Designing a minibinder for a DUF3788 family protein

The target is a DUF3788 family protein from Bacteroidota, possibly a single domain of it.

Target sequence: MKEEALKQLLRDPEQEPTEDLLRTVLSDSIFEVMKAVEQSFVSAGIDFEWRYYKDGKAWLGKATFKKKTMVWISAWEKCITAGFYFTEKTRSGVLDLSFSEEAKSTFADAKPIGKVIPLILEIKDKASLQDFNILLNHKMNLR

The starting binder has 92 residues: MTKEEAIAKHLKEVESLAKEMLEEGDPFEDAVIAVMDLSIENADKYGFNKEDRKELLSKVLDVLFEQSKLFGVSEDKYALSIQDFVYLFTHN

Predicted structure:
Amino acid sequence: MKEEALKQLLRDPEQEPTEDLLRTVLSDSIFEVMKAVEQSFVSAGIDFEWRYYKDGKAWLGKATFKKKTMVWISAWEKCITAGFYFTEKTRSGVLDLSFSEEAKSTFADAKPIGKVIPLILEIKDKASLQDFNILLNHKMNLR
Amino acid sequence: MTKEEAIAKHLKEVESLAKEMLEEGDPFEDAVIAVMDLSIENADKYGFNKEDRKELLSKVLDVLFEQSKLFGVSEDKYALSIQDFVYLFTHN
């Protein structure tokens, strides 16, 4: 992948990620992906908020349900990324879900960071949106 | 100051901050937020690159884990409390 394919968006602290800004900075297909992701949050009663973080110089989205972080969202030129965090206790339950075999292989081998295990999903099309919703619903049903 | 010396100084500050807050009865998640904020500030102050930040994170999380055990915080609560810290320090 070329470096430009991995370019992170939403990097101006003075430009809050409104729908209009997202429509302007995202391609049409990725904008529709972001709308679908937001609709999943609305439908599930999940609170979603963009906040600017100086450390990474980007607006990052945090989705919370009952005061627990469900997933982190960031906007990139060619995808929306979703960062899920699980534990060793929940690893096998995640691997039992029906989603991308590539993402499963990466997650199966992921080493814990301070007892949490990241699952980073790139969302860019209908198939990866389906994977996102499977993972989101699973995360919501964990304790 | 060397990277190793900066990390050691930071870890001492983290231990002191977390212990003080937990002794005062603050929730563990609030101590983690305060430690995360301190870690962001010091990583910037010391000019840490991406790999230095990952090393710092790992060592800070070890300190927080020991504090969690000392104050009777379950491993599940520890994991829930640190995931935002992990995301923010490992994202990009």

The target's site includes strands bearing the aromatic residues Y53, W72 and Y85 and the lysines K62 and K68. Loops contribute D55, R143 and the stretch from I113 to V116, while helices supply K89 and K139. The binder meets this surface mainly with its fourth helix.

Each candidate makes one mutation in the template, meaning the best design so far. All structures and binding effects here are computed rather than measured, and may be mistaken.

Q: Binder L88, in helix 4, rests against target Y53 and W72. Is L to G at position 88 a good idea or a bad idea for binding?

A: A bad idea; predicted binding drops sharply. Glycine only grazes target D55 and G56. Elsewhere, binder R53 loses its salt bridge to target D55, and binder D84 its hydrogen bond to target T69. Removing the side chain probably leaves a gap, and glycine may also loosen the helix.

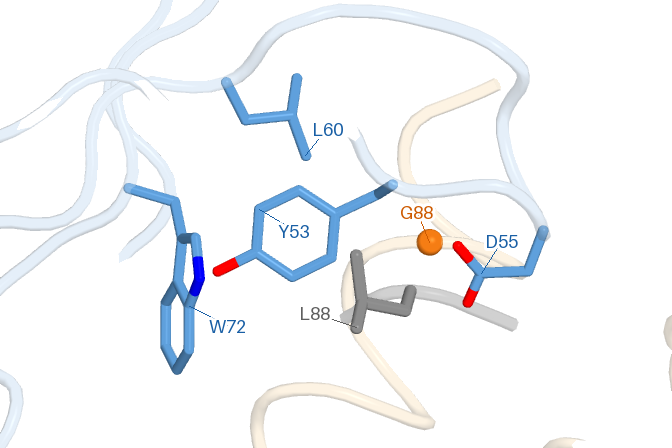
L to G at position 88 near target Y53 and W72, with the old side chain gray, the new residue orange and target residues blue. Dashes in these pictures mark polar contacts in a single prediction; the text counts only contacts that most of the models share.

Q: Binder Q83, in helix 4, lies against target Y85. With Q to E at position 83, how does the candidate bind compared with the template?

A: It is predicted to bind more tightly, and becomes the template. Glutamate keeps the Y85 contact and adds a salt bridge to target K139. The likely benefit is a complementary charge with almost no change in shape.

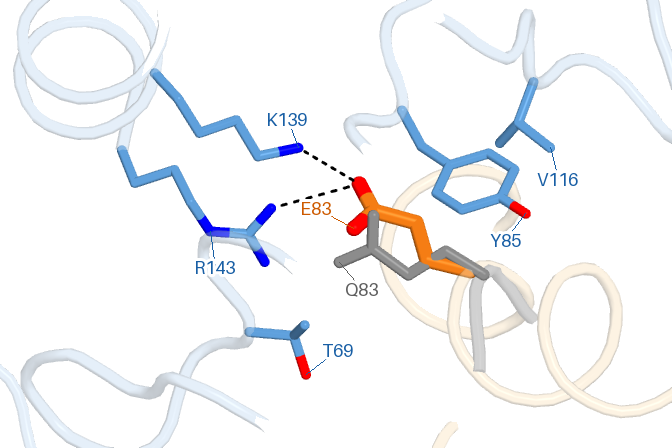
Q to E at position 83, with target Y85, K139 and R143.

Q: Binder R53, in helix 3, leans on target D55 and forms a salt bridge with it. Does R to K at position 53 help or hurt?

A: Neither, by prediction, so the template stays. Lysine keeps the salt bridge, although the binder sits differently on the target. Either positive side chain seems to serve.

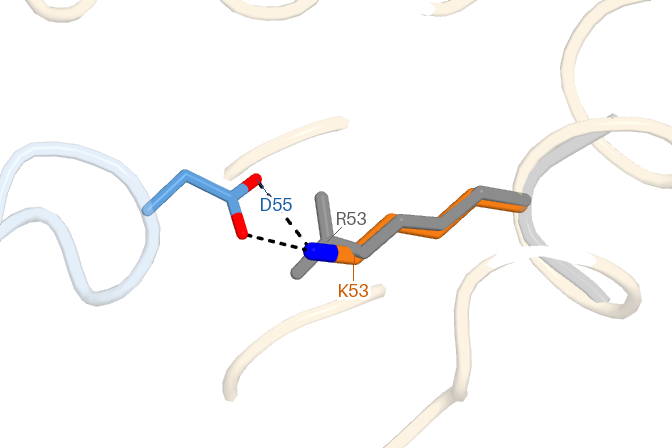
R to K at position 53 beside target D55, with the old binder laid onto the new pose.

Q: Binder A79, in helix 4, only brushes target T87, K115 and V116. Is A to F at position 79 predicted to improve on the template?

A: No, it is a large step backward. The ring presses on all three residues, and some contacts appear elsewhere. However, binder D76 loses its salt bridge to target K89, and binder Y78 trades packing against target K115 for a hydrogen bond to the backbone of target G114. The bulk probably displaces useful neighbors.

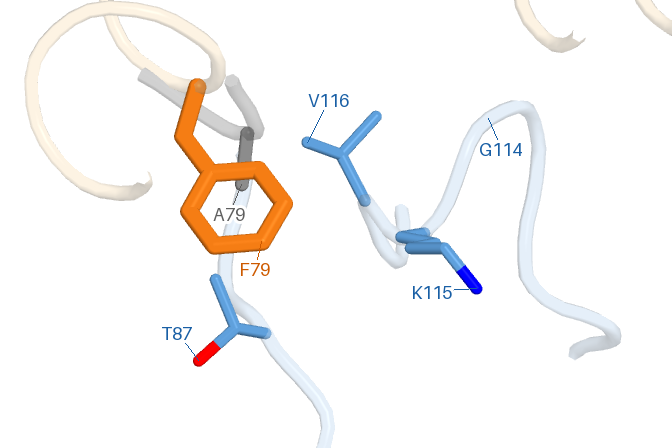
A to F at position 79, with target T87, K115 and V116.

Q: Binder E83 touches target Y85 and pairs with target K139. Is E to S at position 83 a good idea or a bad one?

A: A bad one; modelled affinity falls steeply. Serine still meets Y85, but it is short and neutral, and the missing salt bridge is the likely cost.

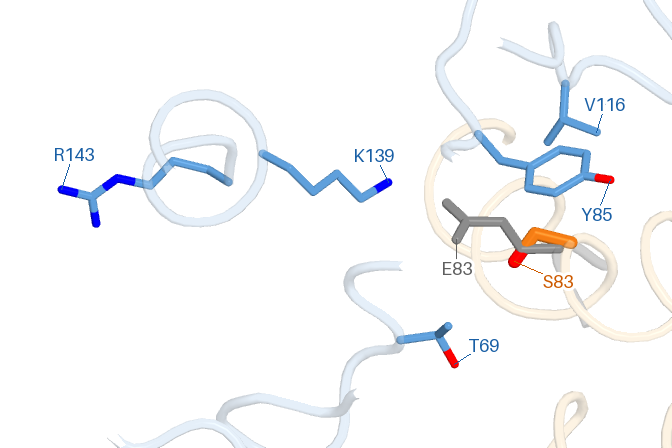
E to S at position 83, with target Y85 and K139.

Q: Binder D44, in helix 2, hardly reaches target K54. How does the candidate with D to E at position 44 compare with the template?

A: It is expected to bind about as well, and is not kept. The longer side chain forms a salt bridge with K54, while binder I40 loses contact with target D55. These changes may cancel, or the new bridge may be worth little.

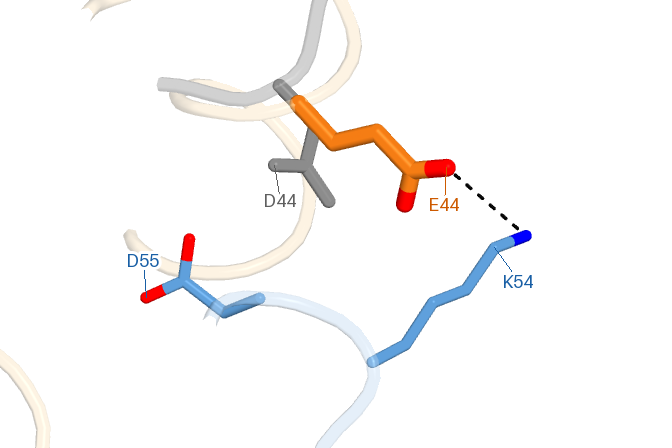
D to E at position 44, with target K54 and D55.

Q: Binder I82, in helix 4, nestles against target G114 and V116. Does I to H at position 82 help or hurt?

A: Neither, in the prediction, and isoleucine stays. Histidine makes no lasting contact with the target, and the binder adopts a different placement. The contacts do not explain why this is tolerated.

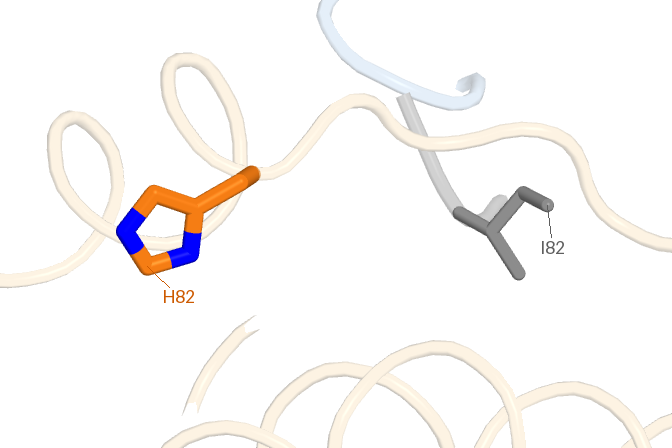
I to H at position 82, with the old binder laid onto the new pose and no target residue close enough to draw.

Q: Binder L88 sits against target Y53 and W72. Would you expect L to F at position 88 to be an improvement?

A: No, it is predicted to be a major step backward. The binder can no longer be placed reliably, so its new contacts are unknown. Phenylalanine is hydrophobic too, but its rigid ring may not fit the space that leucine fills.

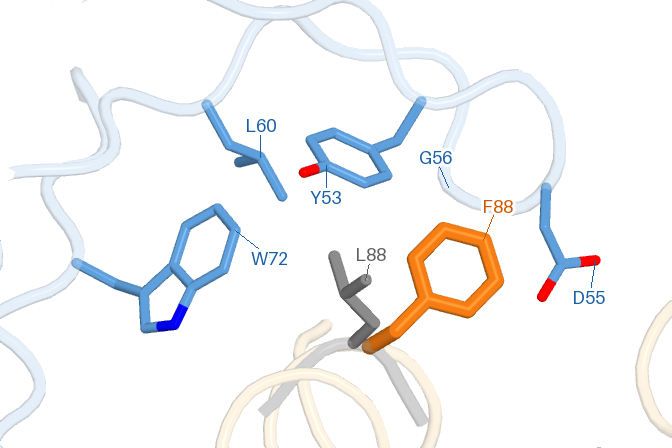
L to F at position 88, with target Y53, L60 and W72.

Q: Binder I82 contacts the target loop at G114 and V116. Good idea or bad idea: I to L at position 82?

A: Bad idea; computed binding drops. Leucine finds no stable contact and the binder shifts, separating binder I40 from target D55 and binder V86 from target Y85. Since histidine also gives up the loop contact without a penalty, this particular shift may be what matters.

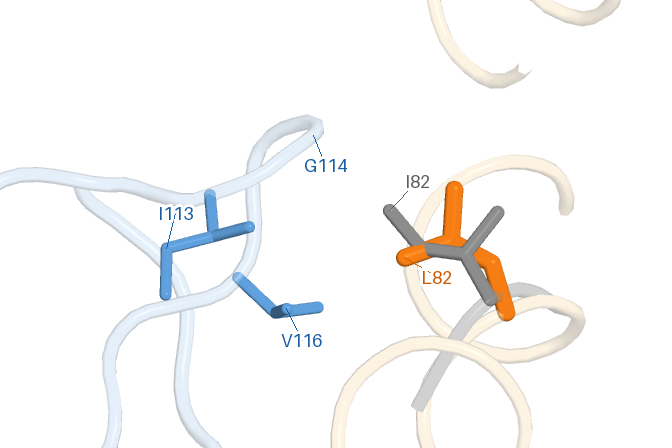
I to L at position 82, with target I113, G114 and V116.

Q: Binder E83 combines packing against target Y85 with a salt bridge to target K139. How does binding compare after E to L at position 83?

A: It is predicted to be far weaker, and no dependable arrangement of the complex emerges. Leucine cannot pair with lysine, which suggests that hydrophobic bulk is no substitute for charge here.

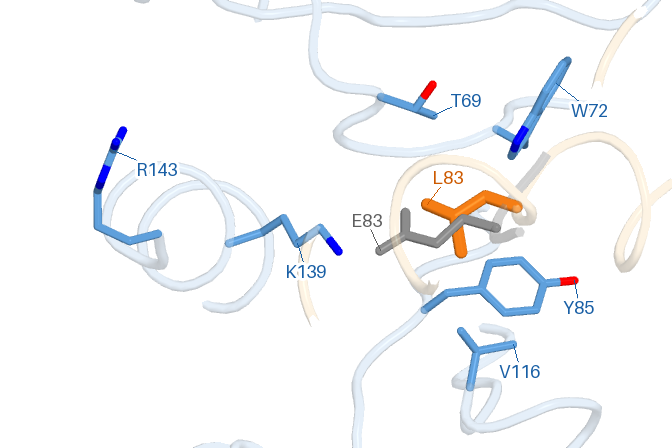
E to L at position 83, with target W72, Y85 and K139.

Q: Binder A79 makes only glancing contact with target T87, K115 and V116. Does A to K at position 79 help or hurt?

A: It hurts predicted binding greatly, and leaves the binder's placement uncertain. Repulsion from target K115 may contribute, but neutral phenylalanine also fares poorly, so lack of room is the simpler inference.

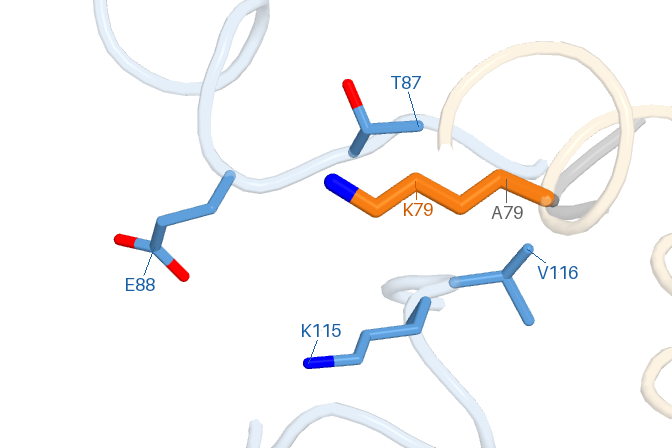
A to K at position 79, laid onto the earlier design's pose, with target T87, E88, K115 and V116.

Q: Binder L80, in helix 4, has no consistent contact with the target. Is L to K at position 80 predicted to be an improvement?

A: No, a step backward. Lysine lies along target R143 and hydrogen bonds to its backbone, but also brings its positive charge close to target K68. Binder I40 loses its contact with target D55 as well. Repulsion probably outweighs the added contacts.

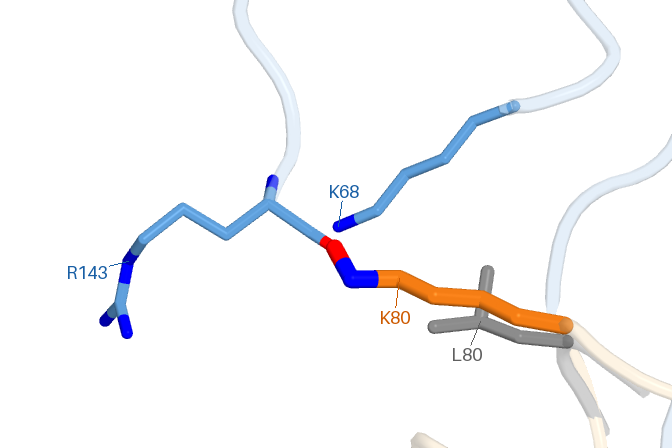
L to K at position 80, with target K68 and R143.

Q: Binder E83 reaches both Y85 and K139 on the target. Is E to A at position 83 a good or a bad idea?

A: A bad idea; expected affinity falls a long way. Alanine still touches Y85, but the salt bridge is gone. Binder Y87 gains contact with target L60, while binder I40 and V86 part from target D55 and Y85, respectively. Alanine suits helices well, so the lost charge and reach are the likelier causes.

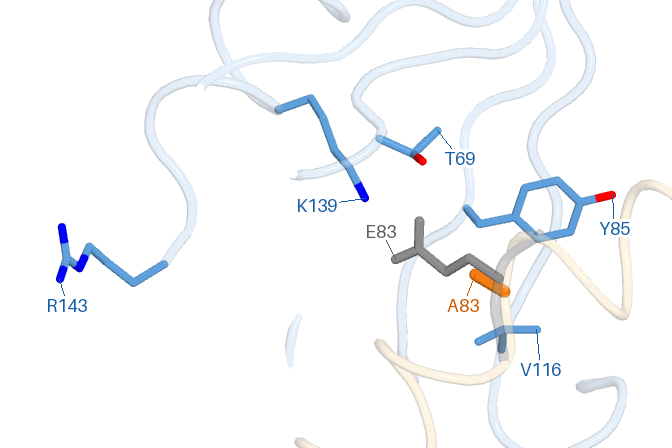
E to A at position 83, with target Y85 and K139.

Q: Binder L80 has no regular partner on the target. How does the candidate with L to E at position 80 bind relative to the template?

A: It binds more tightly in the prediction and becomes the template, carrying E83 with it. The new glutamate packs against target K68 and R143 and forms salt bridges with both. Binder I40 loses target D55 just as it does with lysine here, so the sign of the charge probably explains the opposite outcomes.

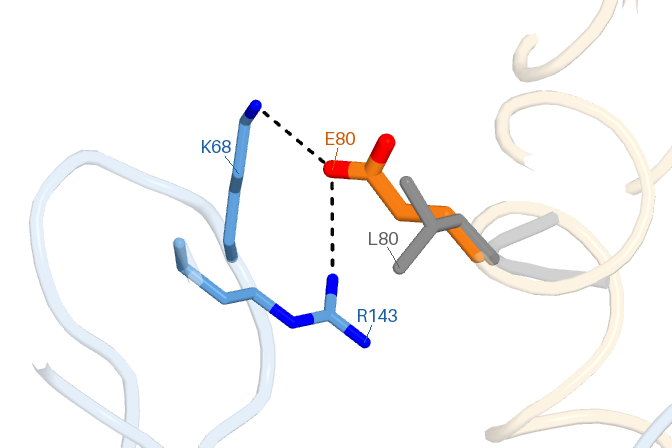
L to E at position 80, with target K68 and R143.

Q: Binder D84, in helix 4, forms a salt bridge with target K62, hydrogen bonds to target T69 and W72, and rests against W72. Does D to E at position 84 help or hurt?

A: It hurts modelled binding severely. Glutamate retains the salt bridge and the packing, but exchanges the original hydrogen bonds for one to target Y53. Binder L88 also loses target W72, although some packing is gained elsewhere. The extra carbon seems to push the acid out of a closely fitted network.

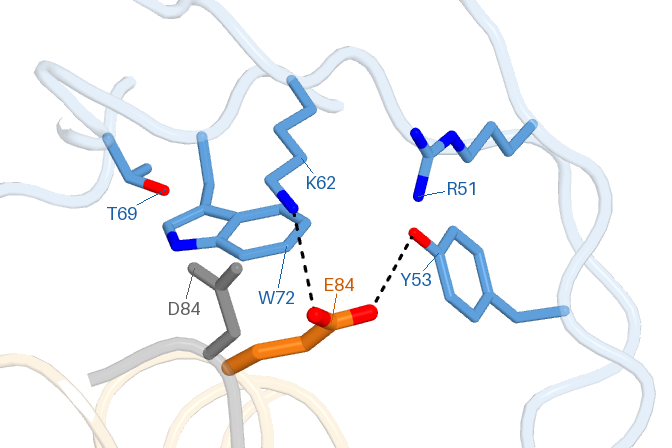
D to E at position 84, with target Y53, K62, T69 and W72.

Q: Binder D84 links target K62, T69 and W72. Is D to N at position 84 expected to improve on the template?

A: No, it is a large step backward, with no trustworthy placement of the binder. Asparagine is about the same size but is neutral and replaces a hydrogen bond acceptor with a donor. Taken with the glutamate result, this suggests that both charge and length matter.

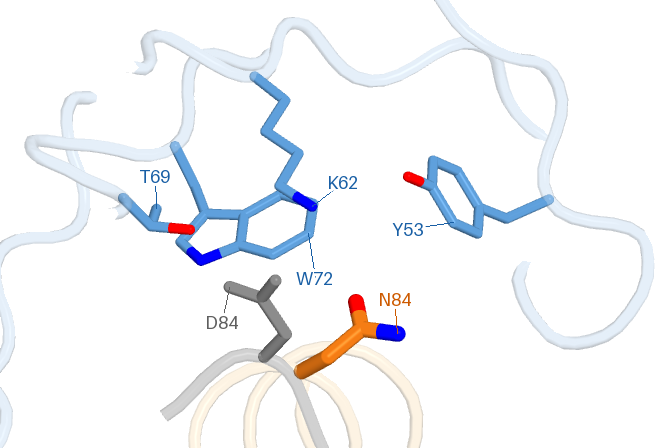
D to N at position 84, with target K62, T69 and W72.

Q: Binder L88 contacts the rings of target Y53 and W72. Is L to A at position 88 a good idea or a bad idea?

A: A bad idea; predicted binding is much weaker. Alanine reaches Y53 but not W72, and binder D44 ends up near the like-charged target D55. Because alanine favors helices, lost packing is a more plausible explanation than flexibility for what it shares with glycine.

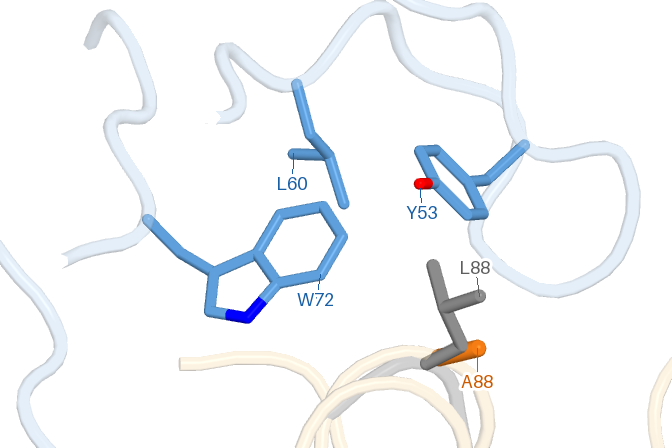
L to A at position 88, with target Y53, L60 and W72.

Q: Binder A34, in helix 2, makes no sustained contact with the target. How does binding compare after A to S at position 34?

A: The candidate is computed to bind much as the template does, and is not kept. Serine does not engage the target either, which probably explains the lack of effect.

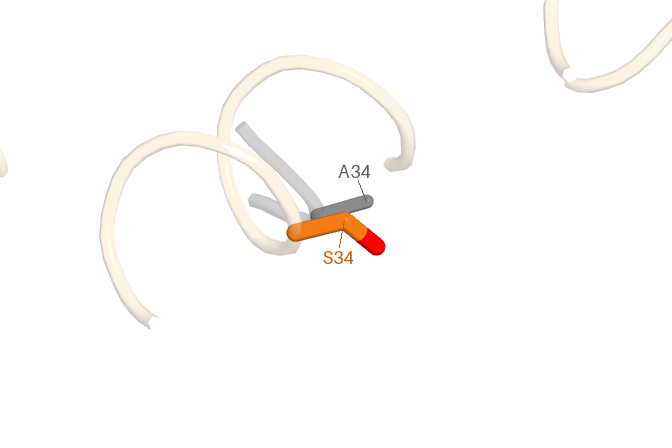
A to S at position 34, with no target residue close enough to draw.

The best design overall carries Q to E at position 83 and L to E at position 80. It is predicted to bind far better than the starting design, and its interface is modelled with confidence.

Final sequence: MTKEEAIAKHLKEVESLAKEMLEEGDPFEDAVIAVMDLSIENADKYGFNKEDRKELLSKVLDVLFEQSKLFGVSEDKYAESIEDFVYLFTHN

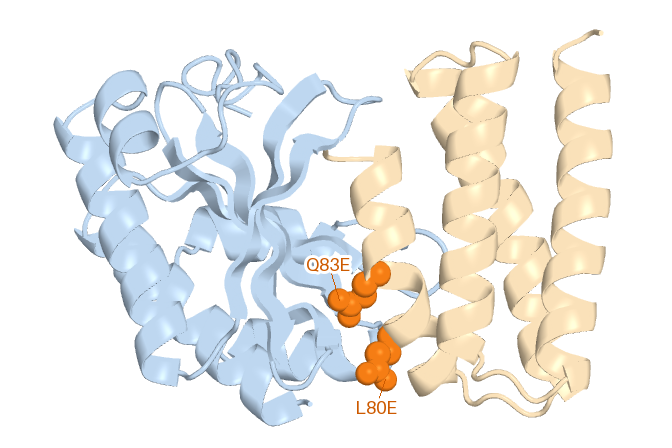
The whole final complex, with the target pale blue, the binder pale orange and the mutated binder side chains E80 and E83 as orange spheres.

The predictions favor an acidic face on binder helix 4, matched to the target's positive residues. In the final model, binder E80 pairs with target K68 and R143, binder E83 with target K139 and R143, and binder D84 with target K62. Glutamate is the best residue tried at 80 and 83, whereas 84 favors the shorter aspartate, which also hydrogen bonds to target T69 and W72.

Beside those charges, the predictions favor closely fitted nonpolar side chains: leucine at 88 against target Y53 and W72, and a small alanine at 79. Isoleucine at 82 does better than leucine, though histidine is tolerated in a different pose. Binder L61, F65, Y78, V86 and Y87 add packing and D76 adds a salt bridge, but none of these is tested by mutation. The conservative changes at 34, 44 and 53 make little predicted difference.

The changes to avoid, by these predictions, are a positive charge at 80, a neutral residue at 83, a longer or uncharged side chain at 84, bulk at 79, and either shrinking or enlarging the leucine at 88.